# Substitutions in a nanobody designed against the PTS system N-acetylmuramic acid-specific EIIBC component

The target is the PTS system N-acetylmuramic acid-specific EIIBC component from Enterobacteriaceae.

Target sequence, possibly a single domain: MDKTAALASDILRGIGGEQNILRLENCMTRVRVEVQDDSQLDIPRLKALPGVSGYVKQGEQHQLIVGPGKAAQVVDAMRVQIAAGGVKPDDAMARTKIRGESEV

Starting nanobody, numbered sequentially along the chain: QVQLQESGGGLVQAGGSLRLSCAKSGRTSHIFGSGWFRQAPGKEREFVAAIWKIGSSTNYADSVKGRFTILRDKGMNTAYLQMNSLEPEDTAVYYCAALTRITRSVDDFDFWGQGTQVTVSS

Structure prediction before any mutation:
């Protein structure tokens, strides 16, 4: 697993898994996330991740500083992992909601 | 780039049903939500229904709850709007929308179809 994919996976765990995400985006230097439940964020763990140089909360938005040109790569890796779906170790109920999305 | 094509619109009598379809093509692996909006003559476009990949959830406008159902085909990149108990007030151009942002917000849809007319006669 490359370093960007590993960081993306670690950030997903540290923010409470994909089920906790309301919005995920980036600017040049920061991964920006809004969440349903702030108490699921493990901020000390996130700040300790290799590649994360800081944390800021601005309004409802949690921001992880990852440096120039890196934020988009990390969010893209997170996008791929969210799109792959499935139960996260920290969010065992996420899979039971997939059946509510569709069926014809 | 995501391209959207609506179908299934038409004329129906009040109390009737229609199913709209939205075929999506292009970079469909980047789609995190599908939605339907509508615009009646002289009115602003309004939200109808959405289905989100994140959280596996749906949202409906109050005016259509219990009458309309949004669905999508797993793995076929098609979304549907089943419209039951149609009323003349449902007359509008219906637009399919796609969300490529990683959100669950009706305000964030970023790709749109050209619309399909639904006309409900009394």
């Amino acid at each position: 697993m490359d370093k960007t994919a590993a960081l993306a996976s670690d950030i997903l765990r540290g923010i409470g898994g994909e089920q906790n995400i309301l919005r995920l985006e980036n600017c040049m230097t920061r991964v920006r996330v809004e969440v349903q439940d702030d108490s699921q964020l493990d901020i000390p763990r996130l700040k300790a991740l290799p590649g994360v140089s800081g944390y800021v909360k601005q309004g409802e938005q949690h921001q992880l500083i990852v440096g120039p040109g890196k934020a988009a790569q990390v969010v893209d890796a997170m996008r791929v992992q969210i799109a792959a779906g499935g139960v996260k170790p920290d969010d065992a109920m996420a899979r039971t909601k997939i059946r509510g999305e569709s069926e014809v | 780039q995501v391209q959207l094509q609506e179908s299934g619109g038409g004329l129906v009598q009040a109390g009737g049903s229609l199913r709209l379809s939205c075929a999506k093509s292009g970079r469909t692996s980047h789609i995190f939500g599908s939605g339907w909006f509508r615009q009646a003559p002289g009115k602003e476009r309004e939200f109808v229904a959405a289905i989100w990949k994140i959280g596996s959830s749906t949202n409906y406008a109050d005016s259509v709850k219990g009458r309309f159902t949004i669905l999508r085909d797993k793995g076929m990149n098609t979304a549907y709007l089943q419209m039951n108990s149609l009323e003349p007030e449902d007359t509008a151009v219906y637009y399919c929308a796609a969300l490529t942002r990683i959100t669950r917000s009706v305000d964030d849809f970023d790709f749109w179809g050209q619309g399909t007319q639904v006309t409900v006669s009394s």

All structures and outcomes below come from computational predictions of the binding interface, and none is measured.

## 1. Ile51 to Gln, Lys53 to Arg, Ser56 to Gln and Ile102 to Gly

The mutant combining Ile51 to Gln, Lys53 to Arg and Ser56 to Gln in CDR2 with Ile102 to Gly in CDR3 is predicted to bind less strongly than the starting design. Neither nanobody can be placed reliably on the target, so contacts cannot explain the difference. The starting design is retained.

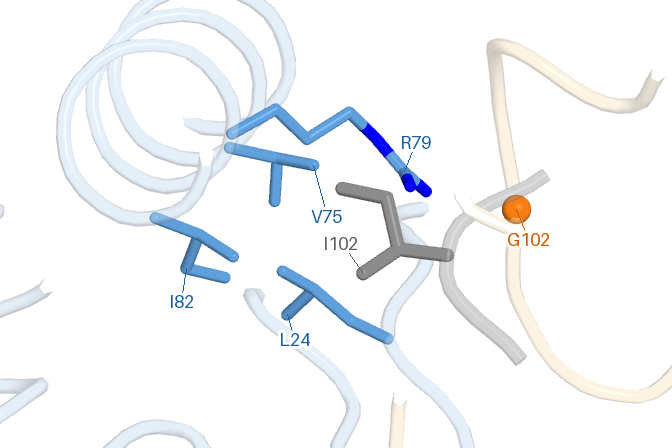
Ile102 to Gly, with the old side chain in gray, the new residue in orange and target Leu24, Val75, Arg79 and Ile82 in blue. Each close-up shows one of several predicted models, with close polar atoms joined by dashes; the description keeps to bonds found in a majority of the models.

## 2. Ile54 to Leu

For Ile54 to Leu in CDR2, predicted binding is far stronger than that of the starting design. The nanobody now adopts a defined position, with Leu54 against target Ile21 and Ile82. Leucine matches isoleucine in size but branches farther from the backbone, which suggests that shape matters at this hydrophobic patch. The substitution is carried forward.

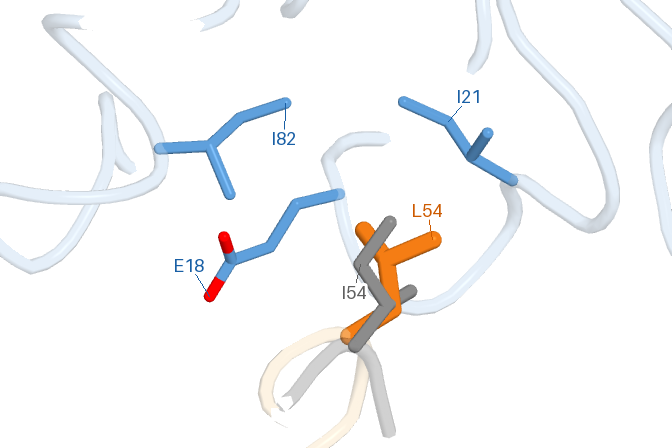
Ile54 to Leu, with target Glu18, Ile21 and Ile82.

## 3. Phe32 to Gln

Phe32 to Gln in CDR1 is expected to weaken binding greatly relative to the best design so far. The phenylalanine rests against target Arg79 and Ile82, whereas the mutant has no reliable placement. A polar amide is probably a poor replacement for a broad nonpolar ring on this surface. Phe32 stays.

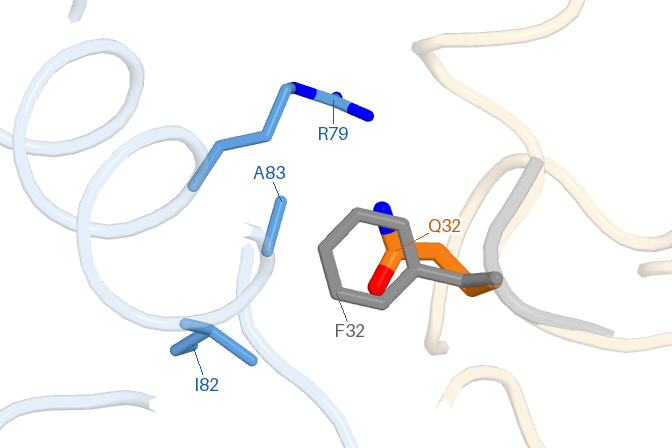
Phe32 to Gln, overlaid on the earlier pose, with target Arg79, Ile82 and Ala83.

## 4. Thr103 to Ser

The Thr103 to Ser mutant, altered in CDR3, is expected to bind more tightly than the best design so far. Threonine lies against target Arg23, while the smaller serine only grazes target Leu22 and Arg23. The nanobody shifts, and its Arg101 moves away from target Arg23. Removing a methyl group may allow a better fit with less repulsion between these positive charges. Ser103 is adopted.

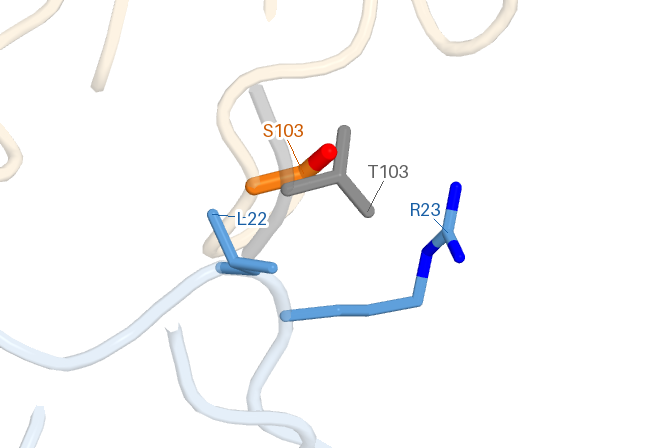
Thr103 to Ser, with the earlier binder overlaid on the new pose beside target Leu22 and Arg23.

## 5. Ile102 to Tyr

With Ile102 to Tyr in CDR3, predicted binding is diminished. Both residues form a backbone-to-backbone hydrogen bond with target Leu24 and sit against target Leu24 and Arg79. Tyrosine also reaches target Ile82, and the nanobody shifts.

Binder Arg101 gains a salt bridge to target Glu25 but approaches target Arg23, and binder Arg104 gains a hydrogen bond to the backbone of target Glu18. Meanwhile, binder Phe32 loses contact with target Ile82, and the backbone of binder Thr100 loses its hydrogen bond to target Arg79. The larger ring may displace more useful contacts than it creates. Ile102 is retained.

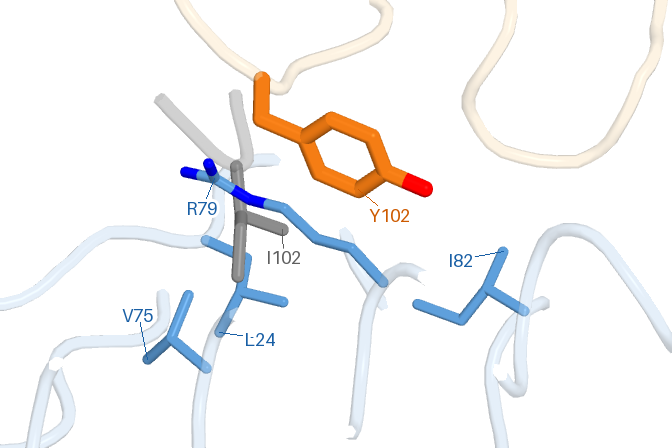
Ile102 to Tyr, with target Leu24, Val75, Arg79 and Ile82.

## 6. Lys53 to Ser, Ser56 to Pro, Ile102 to Val and Ser103 to Ile

The mutant carrying Lys53 to Ser, Ser56 to Pro, Ile102 to Val and Ser103 to Ile is predicted to bind much less strongly, and its position is uncertain. Binder Lys53, Ser56 and Ser103 make only light contacts beforehand. Valine may cover target Leu24 and Arg79 less fully, and isoleucine adds bulk where a smaller residue was favored, but the effects cannot be separated. None is kept.

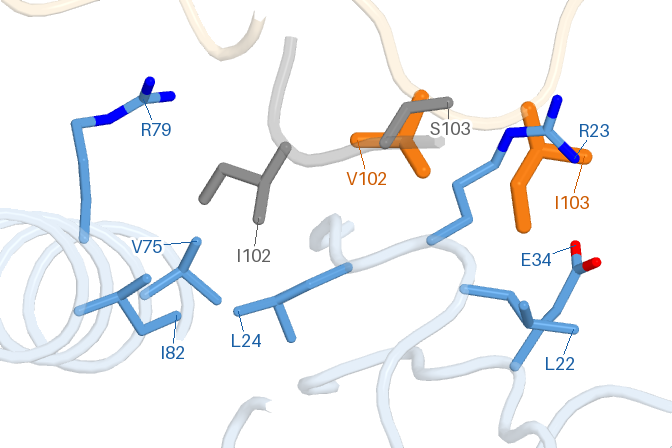
Ile102 to Val and Ser103 to Ile, overlaid on the earlier pose, with target residues including Leu22, Arg23, Leu24 and Arg79.

## 7. His30 to Ser, Lys53 to Ser, Gly55 to Pro and Arg104 to Gly

When His30 to Ser, Lys53 to Ser, Gly55 to Pro and Arg104 to Gly are assessed together, computed binding is far weaker, with no dependable placement. In the best design so far, His30 lies against target Arg79, and binder Arg104 hydrogen-bonds to the backbone of target Gln19, Ile21 and Leu22. Glycine cannot supply arginine's side-chain bonds, and proline may distort CDR2, although neither cause is isolated. The mutant is discarded.

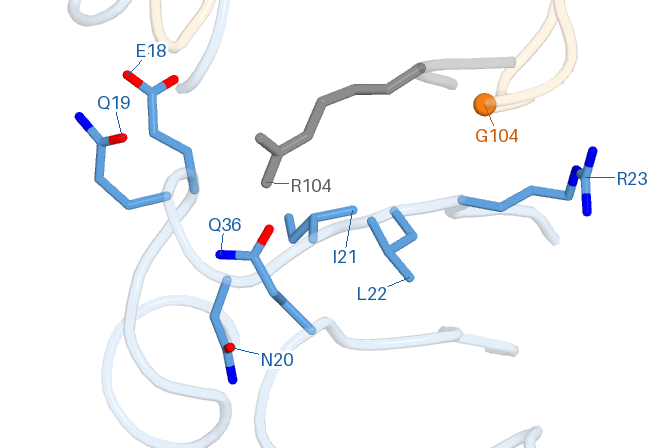
Arg104 to Gly, overlaid on the earlier pose, with target residues including Gln19, Ile21, Leu22 and Gln36.

## 8. Thr100 to Val

Thr100 to Val in CDR3 is expected to weaken binding sharply, leaving the complex poorly defined. Threonine hydrogen-bonds to target Arg79 through its backbone, which valine shares, so this contact does not explain the loss. The hydroxyl might instead support the shape of the loop. Thr100 stays.

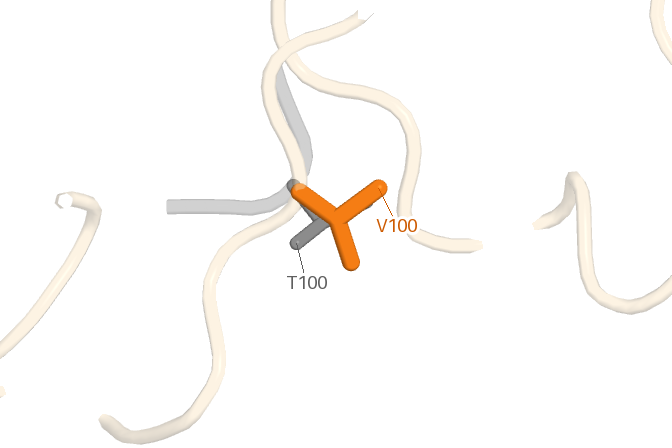
Thr100 to Val, overlaid on the earlier pose, with no target residue near enough to be drawn.

## 9. His30 to Tyr, Lys53 to Trp, Leu54 to Ile and Ser105 to Asp

The mutant with His30 to Tyr, Lys53 to Trp, Leu54 to Ile and Ser105 to Asp is predicted to bind far less tightly than the best design so far. It has no reliable placement. Giving up the leucine that meets target Ile21 and Ile82 is a plausible cause, given mutant 2, but the new rings and negative charge may contribute. All are rejected.

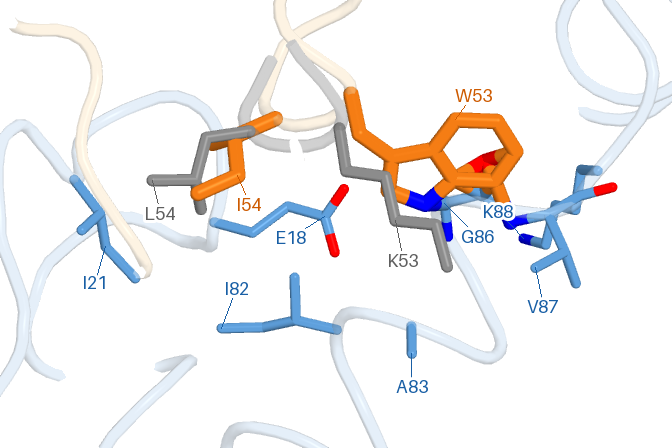
Leu54 to Ile and Lys53 to Trp, with target residues including Ile21, Ile82, Ala83 and Gly86.

## 10. Ser105 to Arg

With Ser105 to Arg in CDR3, predicted binding is enhanced. Serine only brushes target Arg23, whereas the long, positive arginine forms a salt bridge with target Glu34. Binder Arg101 also gains a salt bridge to target Glu25, and binder Ser103 a hydrogen bond to the backbone of target Leu22. Both binder arginines lie near target Arg23, but the new attractions apparently outweigh that repulsion. Arg105 is carried forward.

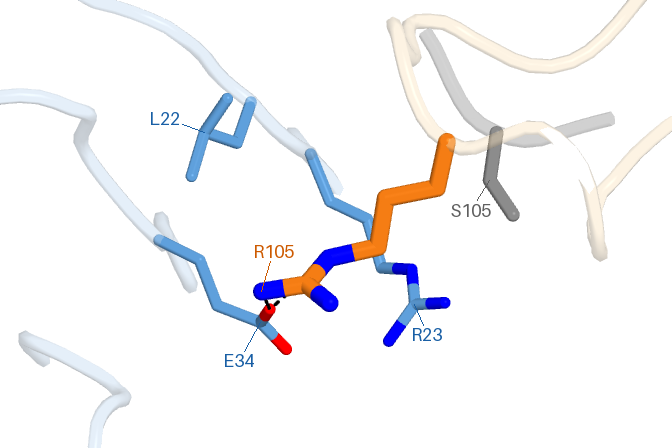
Ser105 to Arg, with target Leu22, Arg23 and Glu34.

## 11. Lys53 to Leu

The Lys53 to Leu mutant is predicted to bind about as strongly as the best design so far. In CDR2, a glancing contact with target Ala83 gives way to closer contact with target Gly86, while binder His30 settles against target Arg79. These contacts bring no clear net gain, and Lys53 is retained.

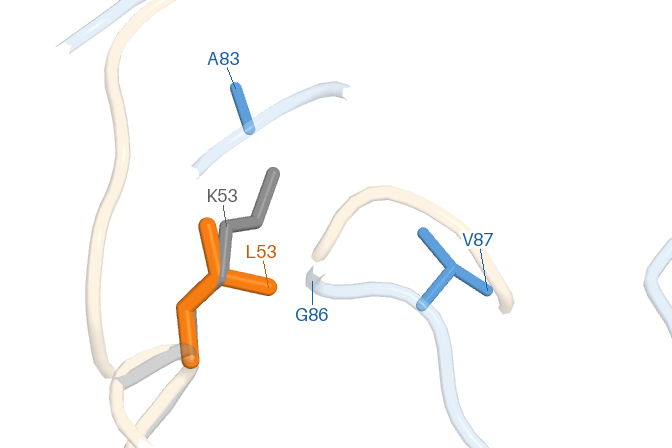
Lys53 to Leu, with the earlier binder overlaid on the new pose beside target Ala83, Gly86 and Val87.

## 12. Phe32 to Leu, Arg101 to Gly, Ile102 to Asp and Arg104 to Leu

For Phe32 to Leu, Arg101 to Gly, Ile102 to Asp and Arg104 to Leu together, modelled binding is far weaker, and no well-defined complex emerges. The substitutions remove the ring beside target Ile82, the charge paired with target Glu25 and the side chain bonded to target Gln19 and Ile21. They also put a carboxylate at the position facing hydrophobic target Leu24. Any of these could matter, and none is kept.

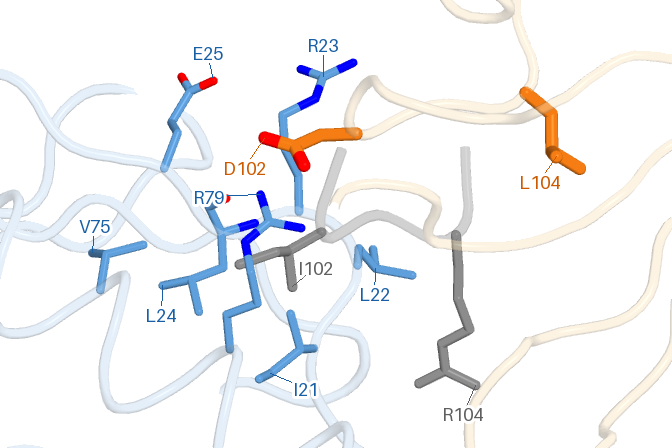
Ile102 to Asp and Arg104 to Leu, overlaid on the earlier pose, with target residues including Ile21, Leu22, Leu24 and Arg79.

## 13. Phe32 to Arg

Phe32 to Arg is expected to weaken binding greatly, and the mutant cannot be positioned with confidence. As with glutamine, the likely cost is losing the ring against target Arg79 and Ile82. A positive charge beside target Arg79 may add repulsion. Phe32 again stays.

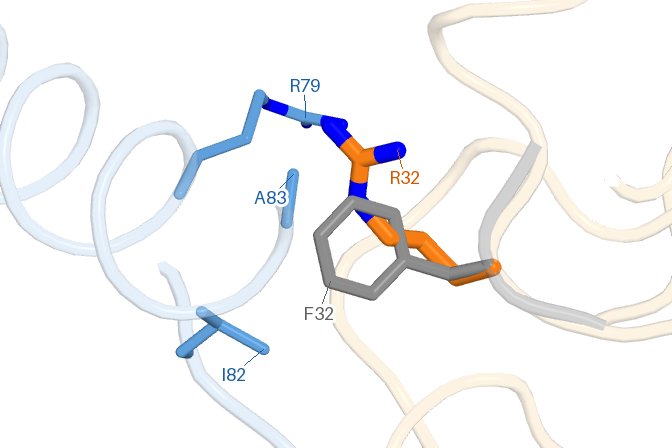
Phe32 to Arg, overlaid on the earlier pose, with target Arg79, Ile82 and Ala83.

## 14. Leu54 to Ile, Thr100 to Ala, Arg101 to Gln and Arg105 to Asn

The mutant combining Leu54 to Ile, Thr100 to Ala, Arg101 to Gln and Arg105 to Asn is predicted to bind far less tightly than the best design so far. Its placement is unresolved. Neutral amides cannot preserve the salt bridges to target Glu25 and Glu34, but binder positions 54 and 100 are sensitive on their own, so charge need not be the cause. The mutant is discarded.

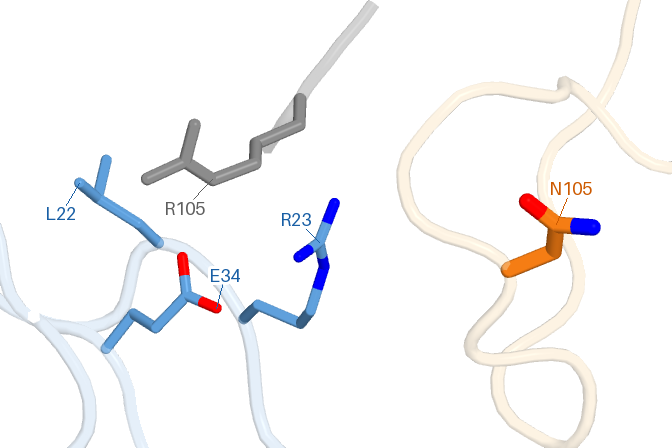
Arg105 to Asn, overlaid on the earlier pose, with target Leu22, Arg23 and Glu34.

## 15. Arg101 to Trp

With Arg101 to Trp in CDR3, predicted binding is greatly diminished. The nanobody shifts, and tryptophan lies against target Arg23. This removes a close approach of like charges but also the salt bridge to target Glu25. The bridge appears to matter more, although the ring's bulk may also interfere. Arg101 is retained.

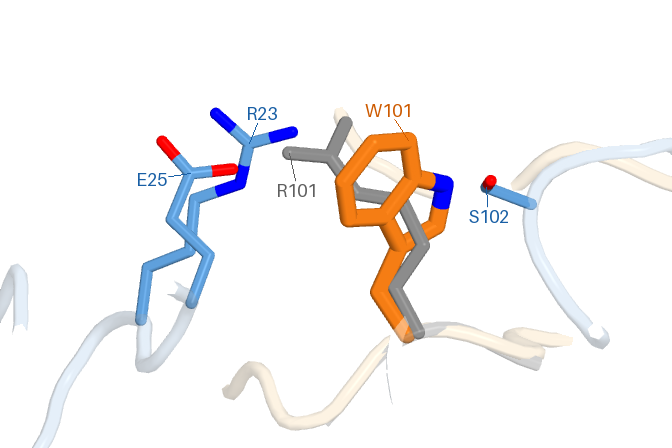
Arg101 to Trp, with the earlier binder overlaid on the new pose beside target Arg23, Glu25 and Ser102.

## 16. His30 to Leu, Ile51 to Phe, Lys53 to Leu and Gly55 to Ile

The mutant with His30 to Leu in CDR1 and Ile51 to Phe, Lys53 to Leu and Gly55 to Ile in CDR2 is predicted to bind more strongly than the best design so far. The nanobody shifts and light contacts become firmer: its Leu30 backbone hydrogen-bonds to target Arg79, its Leu53 meets target Ala83, and its Ile55 rests against target Gln19. Binder position 51 has no persistent target contact before or after.

Binder Arg104 also gains packing against target Leu22 and a hydrogen bond to target Gln36. Added nonpolar surface may improve the fit, but no single substitution can be credited, and Leu53 alone makes little difference in mutant 11. All are carried forward.

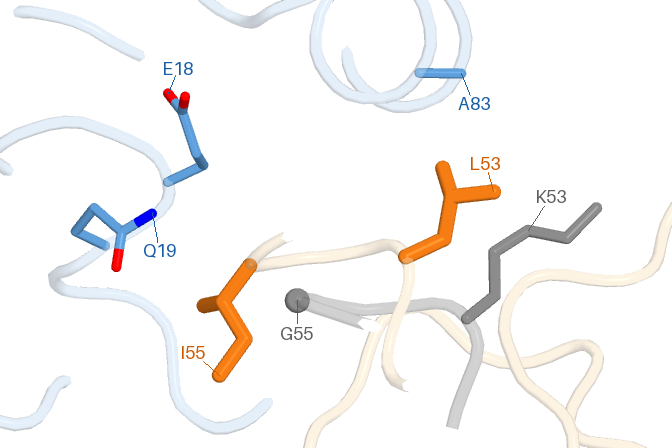
Lys53 to Leu and Gly55 to Ile, with target Glu18, Gln19 and Ala83.

## 17. Ile55 to Val

For Ile55 to Val, computed binding is on par with that of the best design so far. Although the nanobody shifts, valine keeps the contact with target Gln19, suggesting that isoleucine's extra carbon is dispensable. Ile55 is retained.

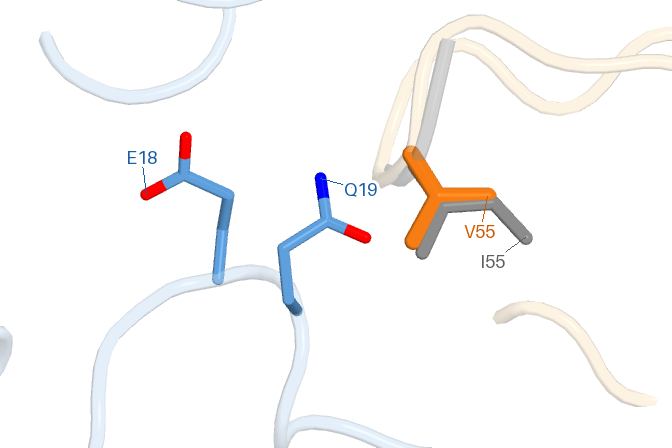
Ile55 to Val, with the earlier binder overlaid on the new pose beside target Glu18 and Gln19.

## Final design and the preferences of the target

Mutant 16 is the best design overall, with a confidently modelled interface and far stronger predicted binding than the start. It differs from the start by Leu30, Phe51, Leu53, Leu54, Ile55, Ser103 and Arg105.

Final sequence: QVQLQESGGGLVQAGGSLRLSCAKSGRTSLIFGSGWFRQAPGKEREFVAAFWLLISSTNYADSVKGRFTILRDKGMNTAYLQMNSLEPEDTAVYYCAALTRISRRVDDFDFWGQGTQVTVSS

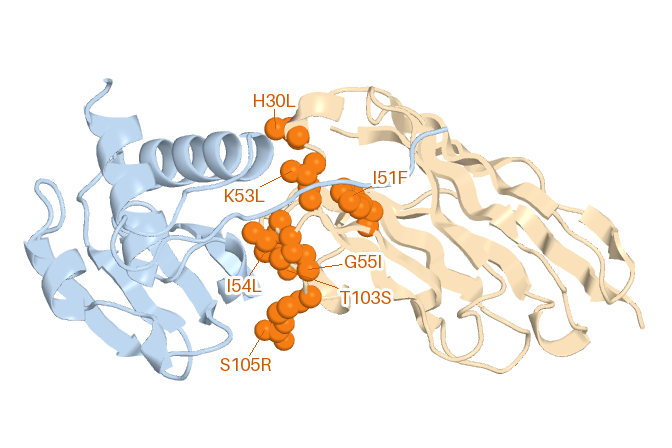
The final complex, with the target in pale blue, the binder in pale orange and side chains that differ from the start as orange spheres.

The predictions favor nonpolar side chains of particular shapes: binder Phe32 against target Arg79 and Ile82, binder Leu54 against target Ile21 and Ile82, and binder Ile102 against target Leu24 and Arg79. Binder Leu30, Phe51, Leu53 and Ile55 are favored as a group, with valine also acceptable at 55.

They also favor a CDR3 that follows the target strand, pairing the backbones of binder Ile102 and Arg104 with those of target Leu24 and Leu22. The Arg104 side chain supplies further hydrogen bonds. Binder Arg101 and Arg105 complement target Glu25 and Glu34, while binder Asp108, which is never varied, pairs with target Arg23. Within this loop, threonine is preferred at 100 and a small serine at 103.

The predictions disfavor glutamine or arginine at binder position 32, isoleucine at 54, valine at 100 and large aromatic rings at 101 or 102. At 54 and 100, even a replacement of nearly identical size carries a large predicted cost.